Mutating an antibody against toluene monooxygenase

Our target is a bacterial toluene monooxygenase, with this sequence: MMSEEVAGVYDRVGPVLQAGTVTNAIIAAIKDLNKDVMVVDRGAYVRVLVPQCCVVTRSAIEKHLGRPFRFPGELETVMSAFKGSLQLNQEDAAWRFAVRTRKSG

We start from this antibody Fv, numbered sequentially along the heavy (H:) and light (L:) chains, with target residues left unprefixed: VH: EVQLLESGGGLVQPGGSLRLSCAASGLTLSDGAATWVRQAPGKGLEWVSGISGRGGSTYYADSVKGRFTISRDNSKNTLYLQMNSLRAEDTAVYYCAKQEDDFSPIAYWGQGTLVTVSS VL: DIQMTQSPSSLSASVGDRVTITCRSSQGIAEDLAWYQQKPEKAPQSLIYAANKLQSGVPSRFSGSGSGTDFTLTISNLQPEDFATYYCQQYLDGPFTFGGGTKVEIK

Everything we say about binding comes from computed structures and outcomes, with nothing measured.

We begin with H:G55R, in CDR-H2, where the glycine just grazes target E5 and V6. This variant should bind the target less tightly than the parent sequence, our best design so far. It has no reliable modelled pose, so we cannot assign contacts to the arginine. Despite the acidic residue nearby, this turn may need glycine's small size or backbone freedom.

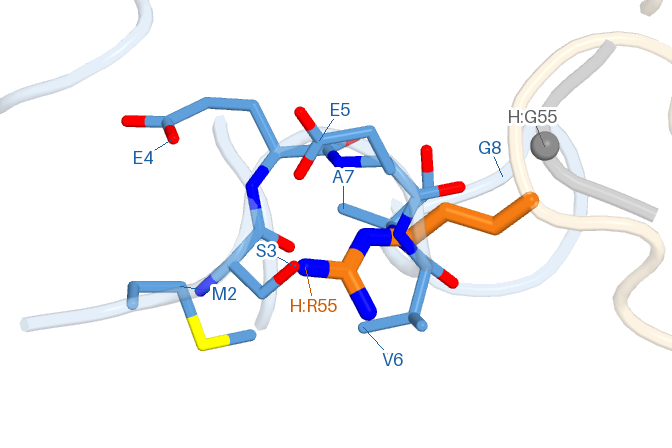
H:G55R laid onto the parent's pose near target E5 and V6, with the old side chain gray, the new one orange and target residues blue. In every panel, a dashed line is a polar contact in that particular model; the text follows the consensus of the predictions, so the two can differ.

The next step is L:F96I, in CDR-L3, whose phenylalanine rests against target Y10. Carrying L:F96I, the binder is predicted to attach less firmly. Its placement becomes uncertain. Isoleucine is still hydrophobic, but a short, branched side chain probably cannot replace a flat ring against the tyrosine.

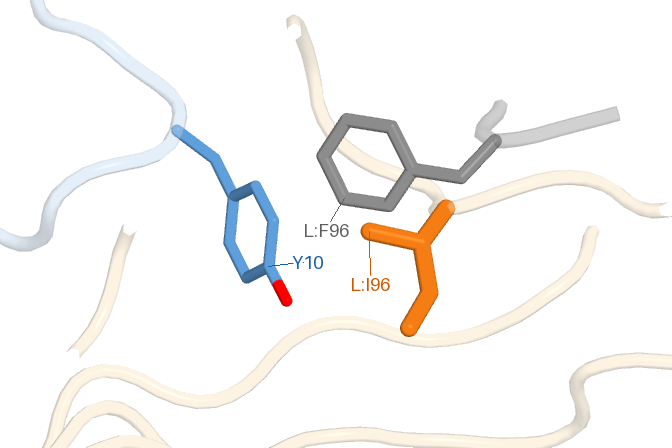
L:F96I beside target Y10.

Now take H:F103K, in CDR-H3. This phenylalanine lies against target V9, M38, V40 and L49, while its backbone hydrogen-bonds to R42. Next to the parent sequence, the variant is predicted to bind worse. No dependable pose emerges. The likely trouble is that lysine brings a charge into a greasy patch, with target arginines close by.

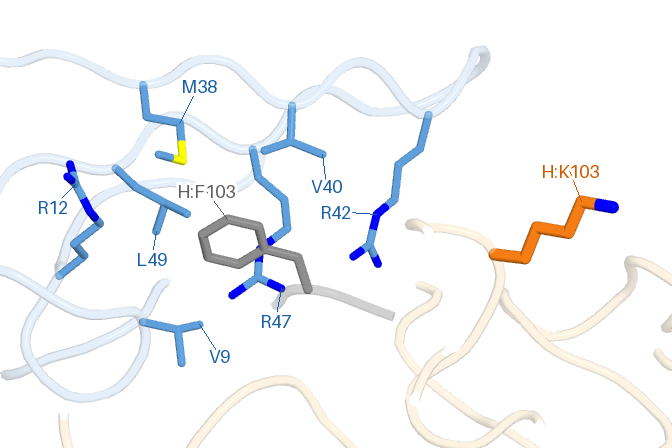
H:F103K laid onto the parent's pose among target V9, M38, V40, R42 and L49.

Here we examine L:G28K, in CDR-L1, where the glycine only brushes target S80 and A81. Predicted binding is enhanced, and this becomes the parent sequence. The lysine packs against S80. Elsewhere, H:S57 gains a hydrogen bond to the backbone of target V9, and L:L92 settles against A81 and K83. A long side chain seems to reach surface that glycine leaves uncovered.

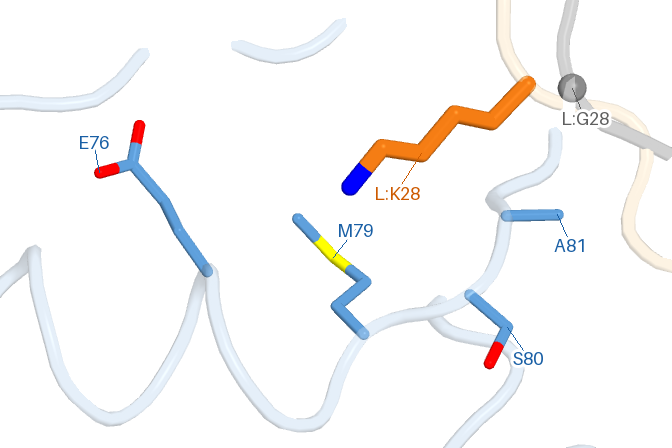
L:G28K near target S80 and A81.

We return to CDR-H2 with H:G55L. In the new parent, this glycine has no consistent contact with the target. For binding, the mutation is predicted to be strongly detrimental, and the pose cannot be trusted. With no contact to lose, the cost plausibly comes from crowding or a strained loop, as with arginine.

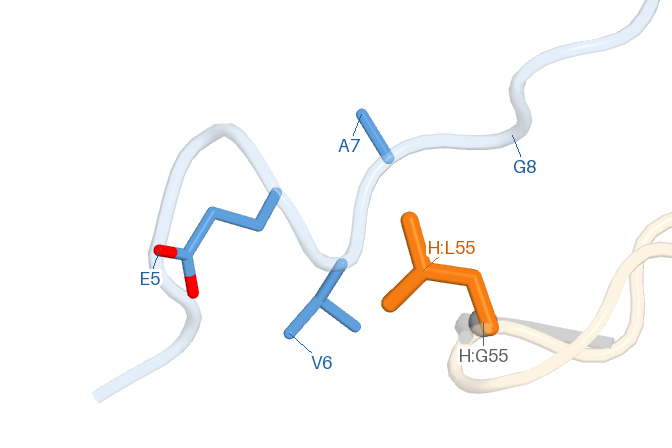
H:G55L laid onto the parent's pose near target E5 through G8.

The following step, L:K28N, replaces the lysine that leans on target S80. Against the target, it makes for a much worse predicted binder, with no well-defined placement. Asparagine is shorter and uncharged, so it may lack the reach, the charge or both.

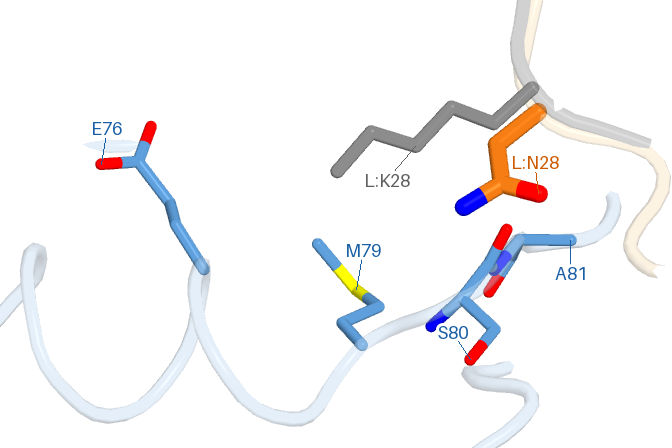
L:K28N laid onto the parent's pose near target S80 and A81.

With H:G55D, we put an acid in place of the glycine that makes no lasting contact. This variant should bind less tightly than the parent sequence. The aspartate forms a salt bridge with target R12, but the pose shifts. H:Y59 trades its packing on F97 for V9, H:F103 leaves V40, and H:S57 loses its hydrogen bond to V9. The new charge pair apparently cannot pay for disturbing the loop, where basic, hydrophobic and acidic replacements all fall short of glycine.

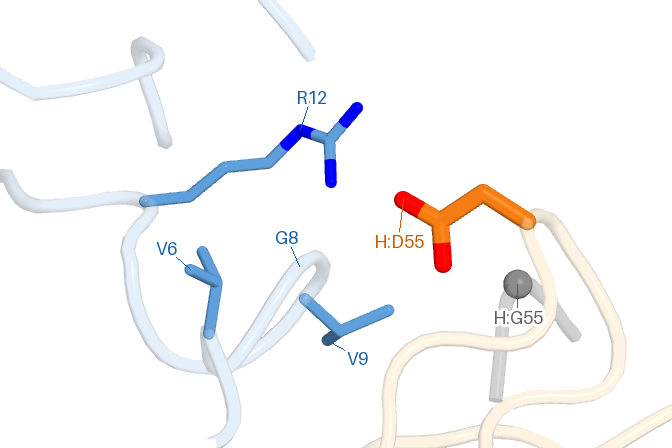
H:G55D with target V6, G8, V9 and R12.

Next comes L:I29F, at a CDR-L1 isoleucine that only skims target S80 and A81. Carrying it, the binder is expected to attach far less firmly. We get no convincing pose. This position commonly points inward and supports the loop, so a larger ring may distort CDR-L1.

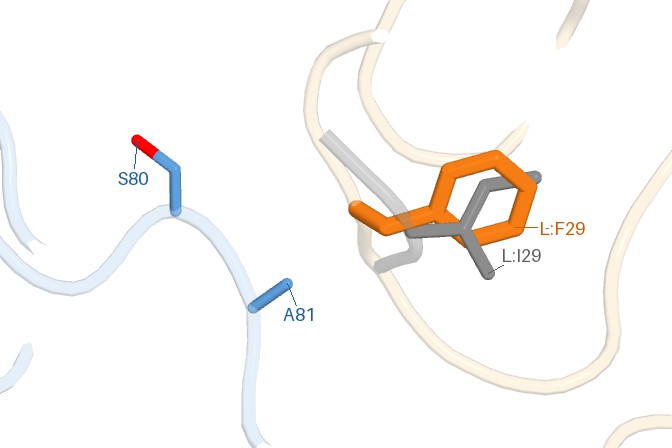
L:I29F laid onto the parent's pose near target S80 and A81.

Consider H:R54S, in CDR-H2, where the arginine lightly touches target V6. Next to the parent sequence, the variant binds worse in the prediction. Serine makes no sustained contact, and L:L92 comes away from K83, although L:D32 picks up a salt bridge with R42. These changes explain little, but the arginine's length may be useful.

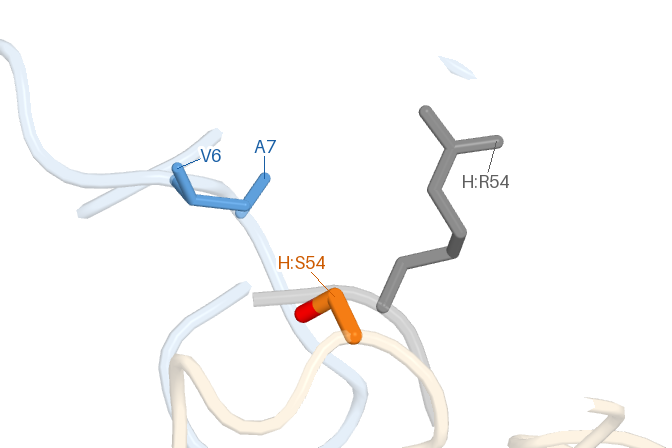
H:R54S near target V6 and A7, with the old binder laid onto the new pose.

Here we look at L:K28L, another replacement for the lysine against target S80. Predicted binding is diminished. Leucine still packs on S80, but the pose moves, with L:D93 gaining a salt bridge to R100 and L:L92 losing K83. Touching S80 is evidently not enough. Taken with asparagine, this suggests that lysine's length or positive charge matters.

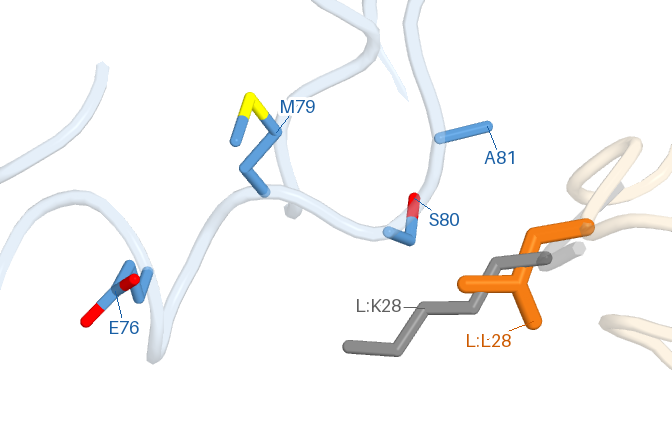
L:K28L near target S80 and A81.

We move to CDR-L3 for L:D93E. The aspartate packs against target K83 and hydrogen-bonds to the backbone of G84. For binding, this mutation is computed to be highly detrimental, and the pose becomes unreliable. The charge is the same, so the extra methylene probably carries the carboxylate past its backbone partner.

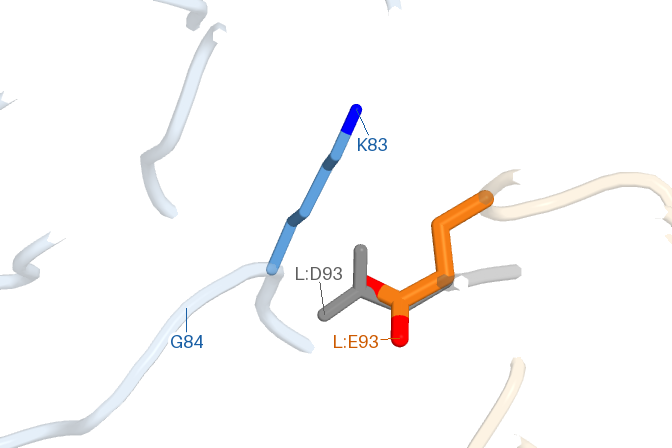
L:D93E beside target K83 and G84.

Now L:F96I comes up again, on the parent containing L:K28, where the phenylalanine still lies against target Y10. It makes for a far worse predicted binder, again without a credible pose. Seeing a loss in both backgrounds strengthens the inference that Y10 needs an aromatic partner here.

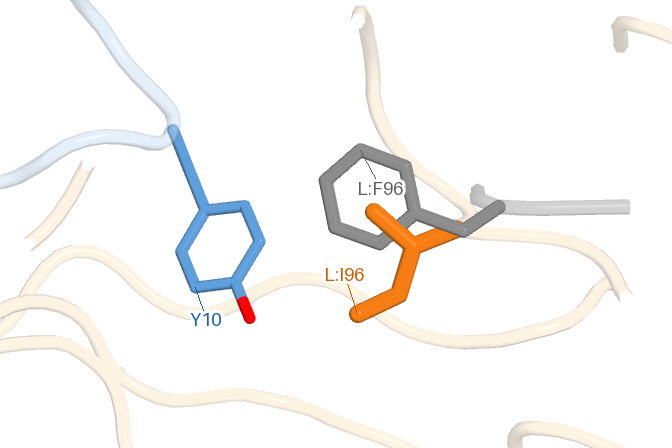
L:F96I next to target Y10.

Our next step is L:E31S, in CDR-L1, where the glutamate makes only glancing contact with target Y45. This variant should bind more tightly than the parent sequence, so we carry it forward. Serine packs against Y45. Meanwhile H:Y59 gains a hydrogen bond to R100, L:K28 reaches A81, and L:D32 forms a salt bridge with R42, though L:L92 gives up A81 and K83. A small, neutral side chain probably lets the loop sit closer to the tyrosine.

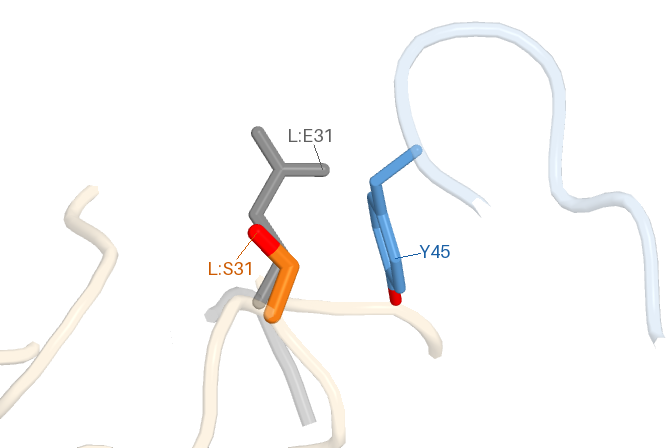
L:E31S beside target Y45.

Turning to CDR-H1, we have H:A33Y, at an alanine on the fringe of target Y10. Carrying this mutation, the binder is predicted to attach much less firmly. Its position on the target is unresolved. There is probably too little room for another ring, so a light contact need not mean an empty space.

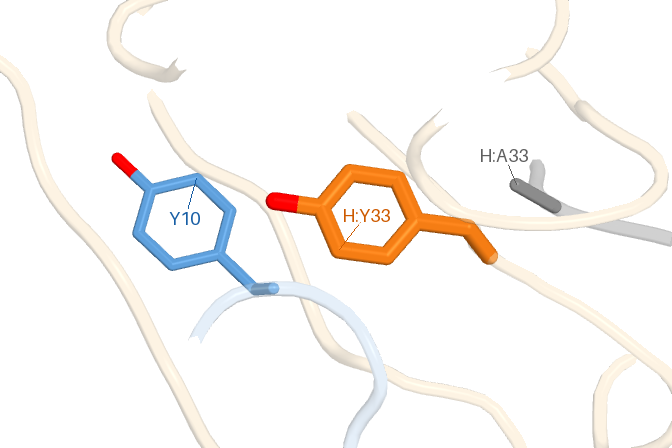
H:A33Y near target Y10.

Then comes H:F103P, replacing the ring that covers target V9, M38, V40 and L49, at the position whose backbone bonds to R42. Next to the parent sequence, the variant is expected to bind far worse. Proline packs on R47 instead, and the old contacts are gone. H:S52 and H:S57 lose their contacts with V9 and H:R54 loses M38, while H:W47 meets Y10 and H:S52 meets G8. Proline is probably too short to cover the patch, and it constrains the backbone.

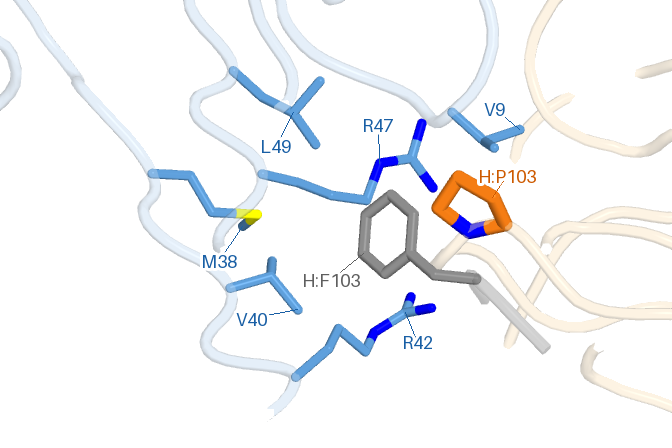
H:F103P among target V9, M38, V40, R42, R47 and L49.

Here we examine H:R54Y. In the current parent, the arginine packs against target V9 and M38, close to the like charge of R12. Predicted binding is greatly diminished. Tyrosine touches V6 and M38, but the pose shifts, separating H:Y59 and L:D1 from R100 and L:L92 from R47. Removing a possible repulsion is not enough. Since serine also does worse, a long, flexible side chain seems to fit this spot best.

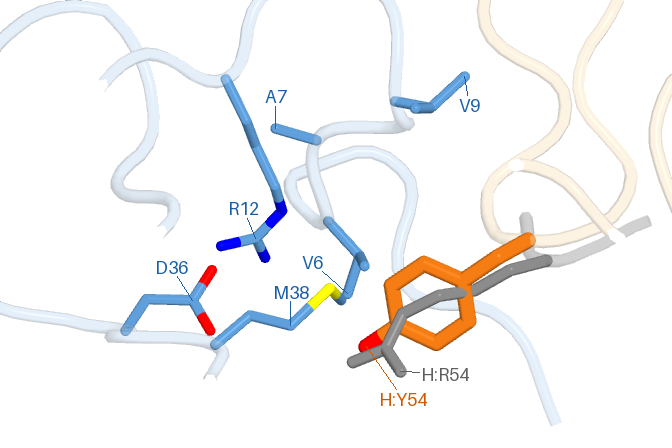
H:R54Y near target V6, V9, R12 and M38.

This step combines two mutations, H:I51H/L:D32E. The CDR-H2 isoleucine hydrogen-bonds through its backbone to target Y10, while the CDR-L1 aspartate forms salt bridges with R42 and R47 and a hydrogen bond with Y45. For binding, the pair is predicted to be highly beneficial, and it becomes the parent sequence. Histidine keeps the backbone bond. Glutamate keeps all the aspartate's polar contacts and also packs against Y45. L:S31 gains a backbone hydrogen bond to Y45, while L:L92 stops packing on R47. The longer acid may fit this basic patch better, but neither mutation is tested alone, so we cannot divide the credit.

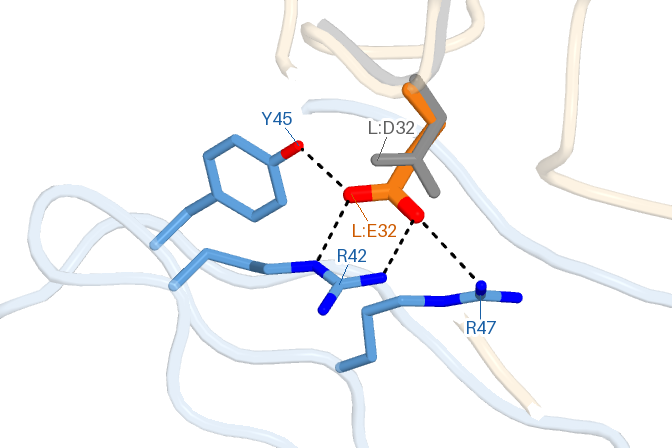
L:D32E with target R42, Y45 and R47.

We revisit CDR-H3 with H:F103L, where the phenylalanine still contacts target V9, M38, V40 and L49 and bonds through its backbone to R42. This makes for an essentially unchanged predicted binder, and we keep the parent sequence. Leucine preserves those contacts apart from M38, though H:S52 and H:S57 lose theirs with V9. Set beside lysine and proline, it suggests that the patch needs a sizeable hydrophobic side chain on an ordinary backbone, with the ring itself optional.

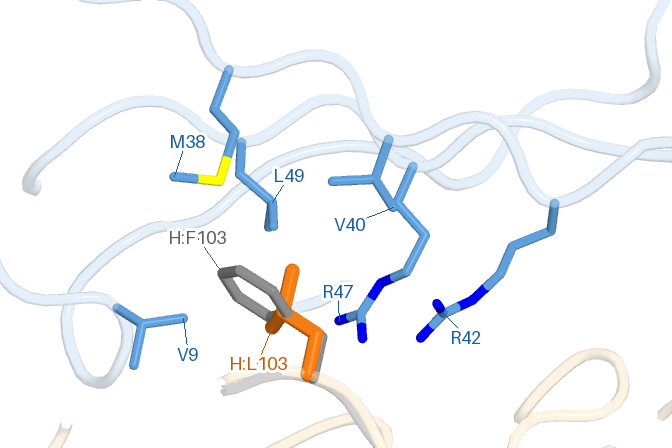
H:F103L among target V9, M38, V40, R42 and L49.

The best design overall is therefore H:I51H/L:G28K/L:E31S/L:D32E. It has a confidently modelled interface and is predicted to bind far better than our starting antibody. Here is its sequence: VH: EVQLLESGGGLVQPGGSLRLSCAASGLTLSDGAATWVRQAPGKGLEWVSGHSGRGGSTYYADSVKGRFTISRDNSKNTLYLQMNSLRAEDTAVYYCAKQEDDFSPIAYWGQGTLVTVSS VL: DIQMTQSPSSLSASVGDRVTITCRSSQKIASELAWYQQKPEKAPQSLIYAANKLQSGVPSRFSGSGSGTDFTLTISNLQPEDFATYYCQQYLDGPFTFGGGTKVEIK

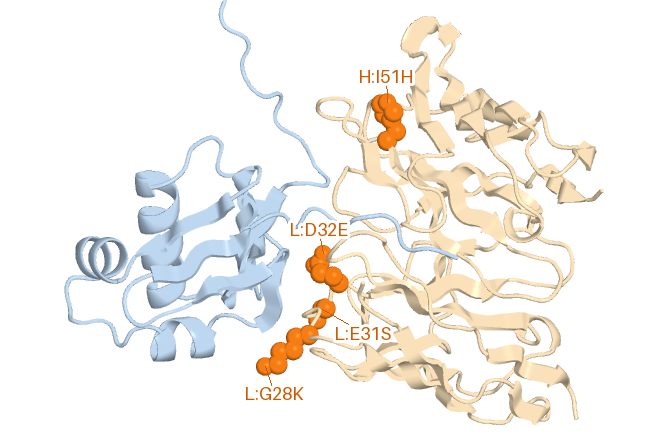
The final complex, with the target pale blue, the binder pale orange and the side chains that differ from the start as orange spheres.

So what does this target want? The predictions favor covering its V9, M38, V40 and L49 patch with phenylalanine or leucine at H:103, with the backbone bonded to R42. They favor the aromatic L:F96 against Y10, which also meets H:Y59 and the backbone of H:H51, and the long H:R54 beside V9 and M38.

Around target R42, R47 and Y45, they favor a small serine at L:31 and an acid at L:32, with glutamate supported only in combination with H:I51H. Along S80 to G84, they favor lysine at L:28 and the short aspartate at L:93.

They count against lysine or proline at H:103, replacing H:G55, and enlarging H:A33 or L:I29 into rings. And they favor judging each new contact by the whole interface, since even an added salt bridge can come with weaker predicted binding when the pose shifts.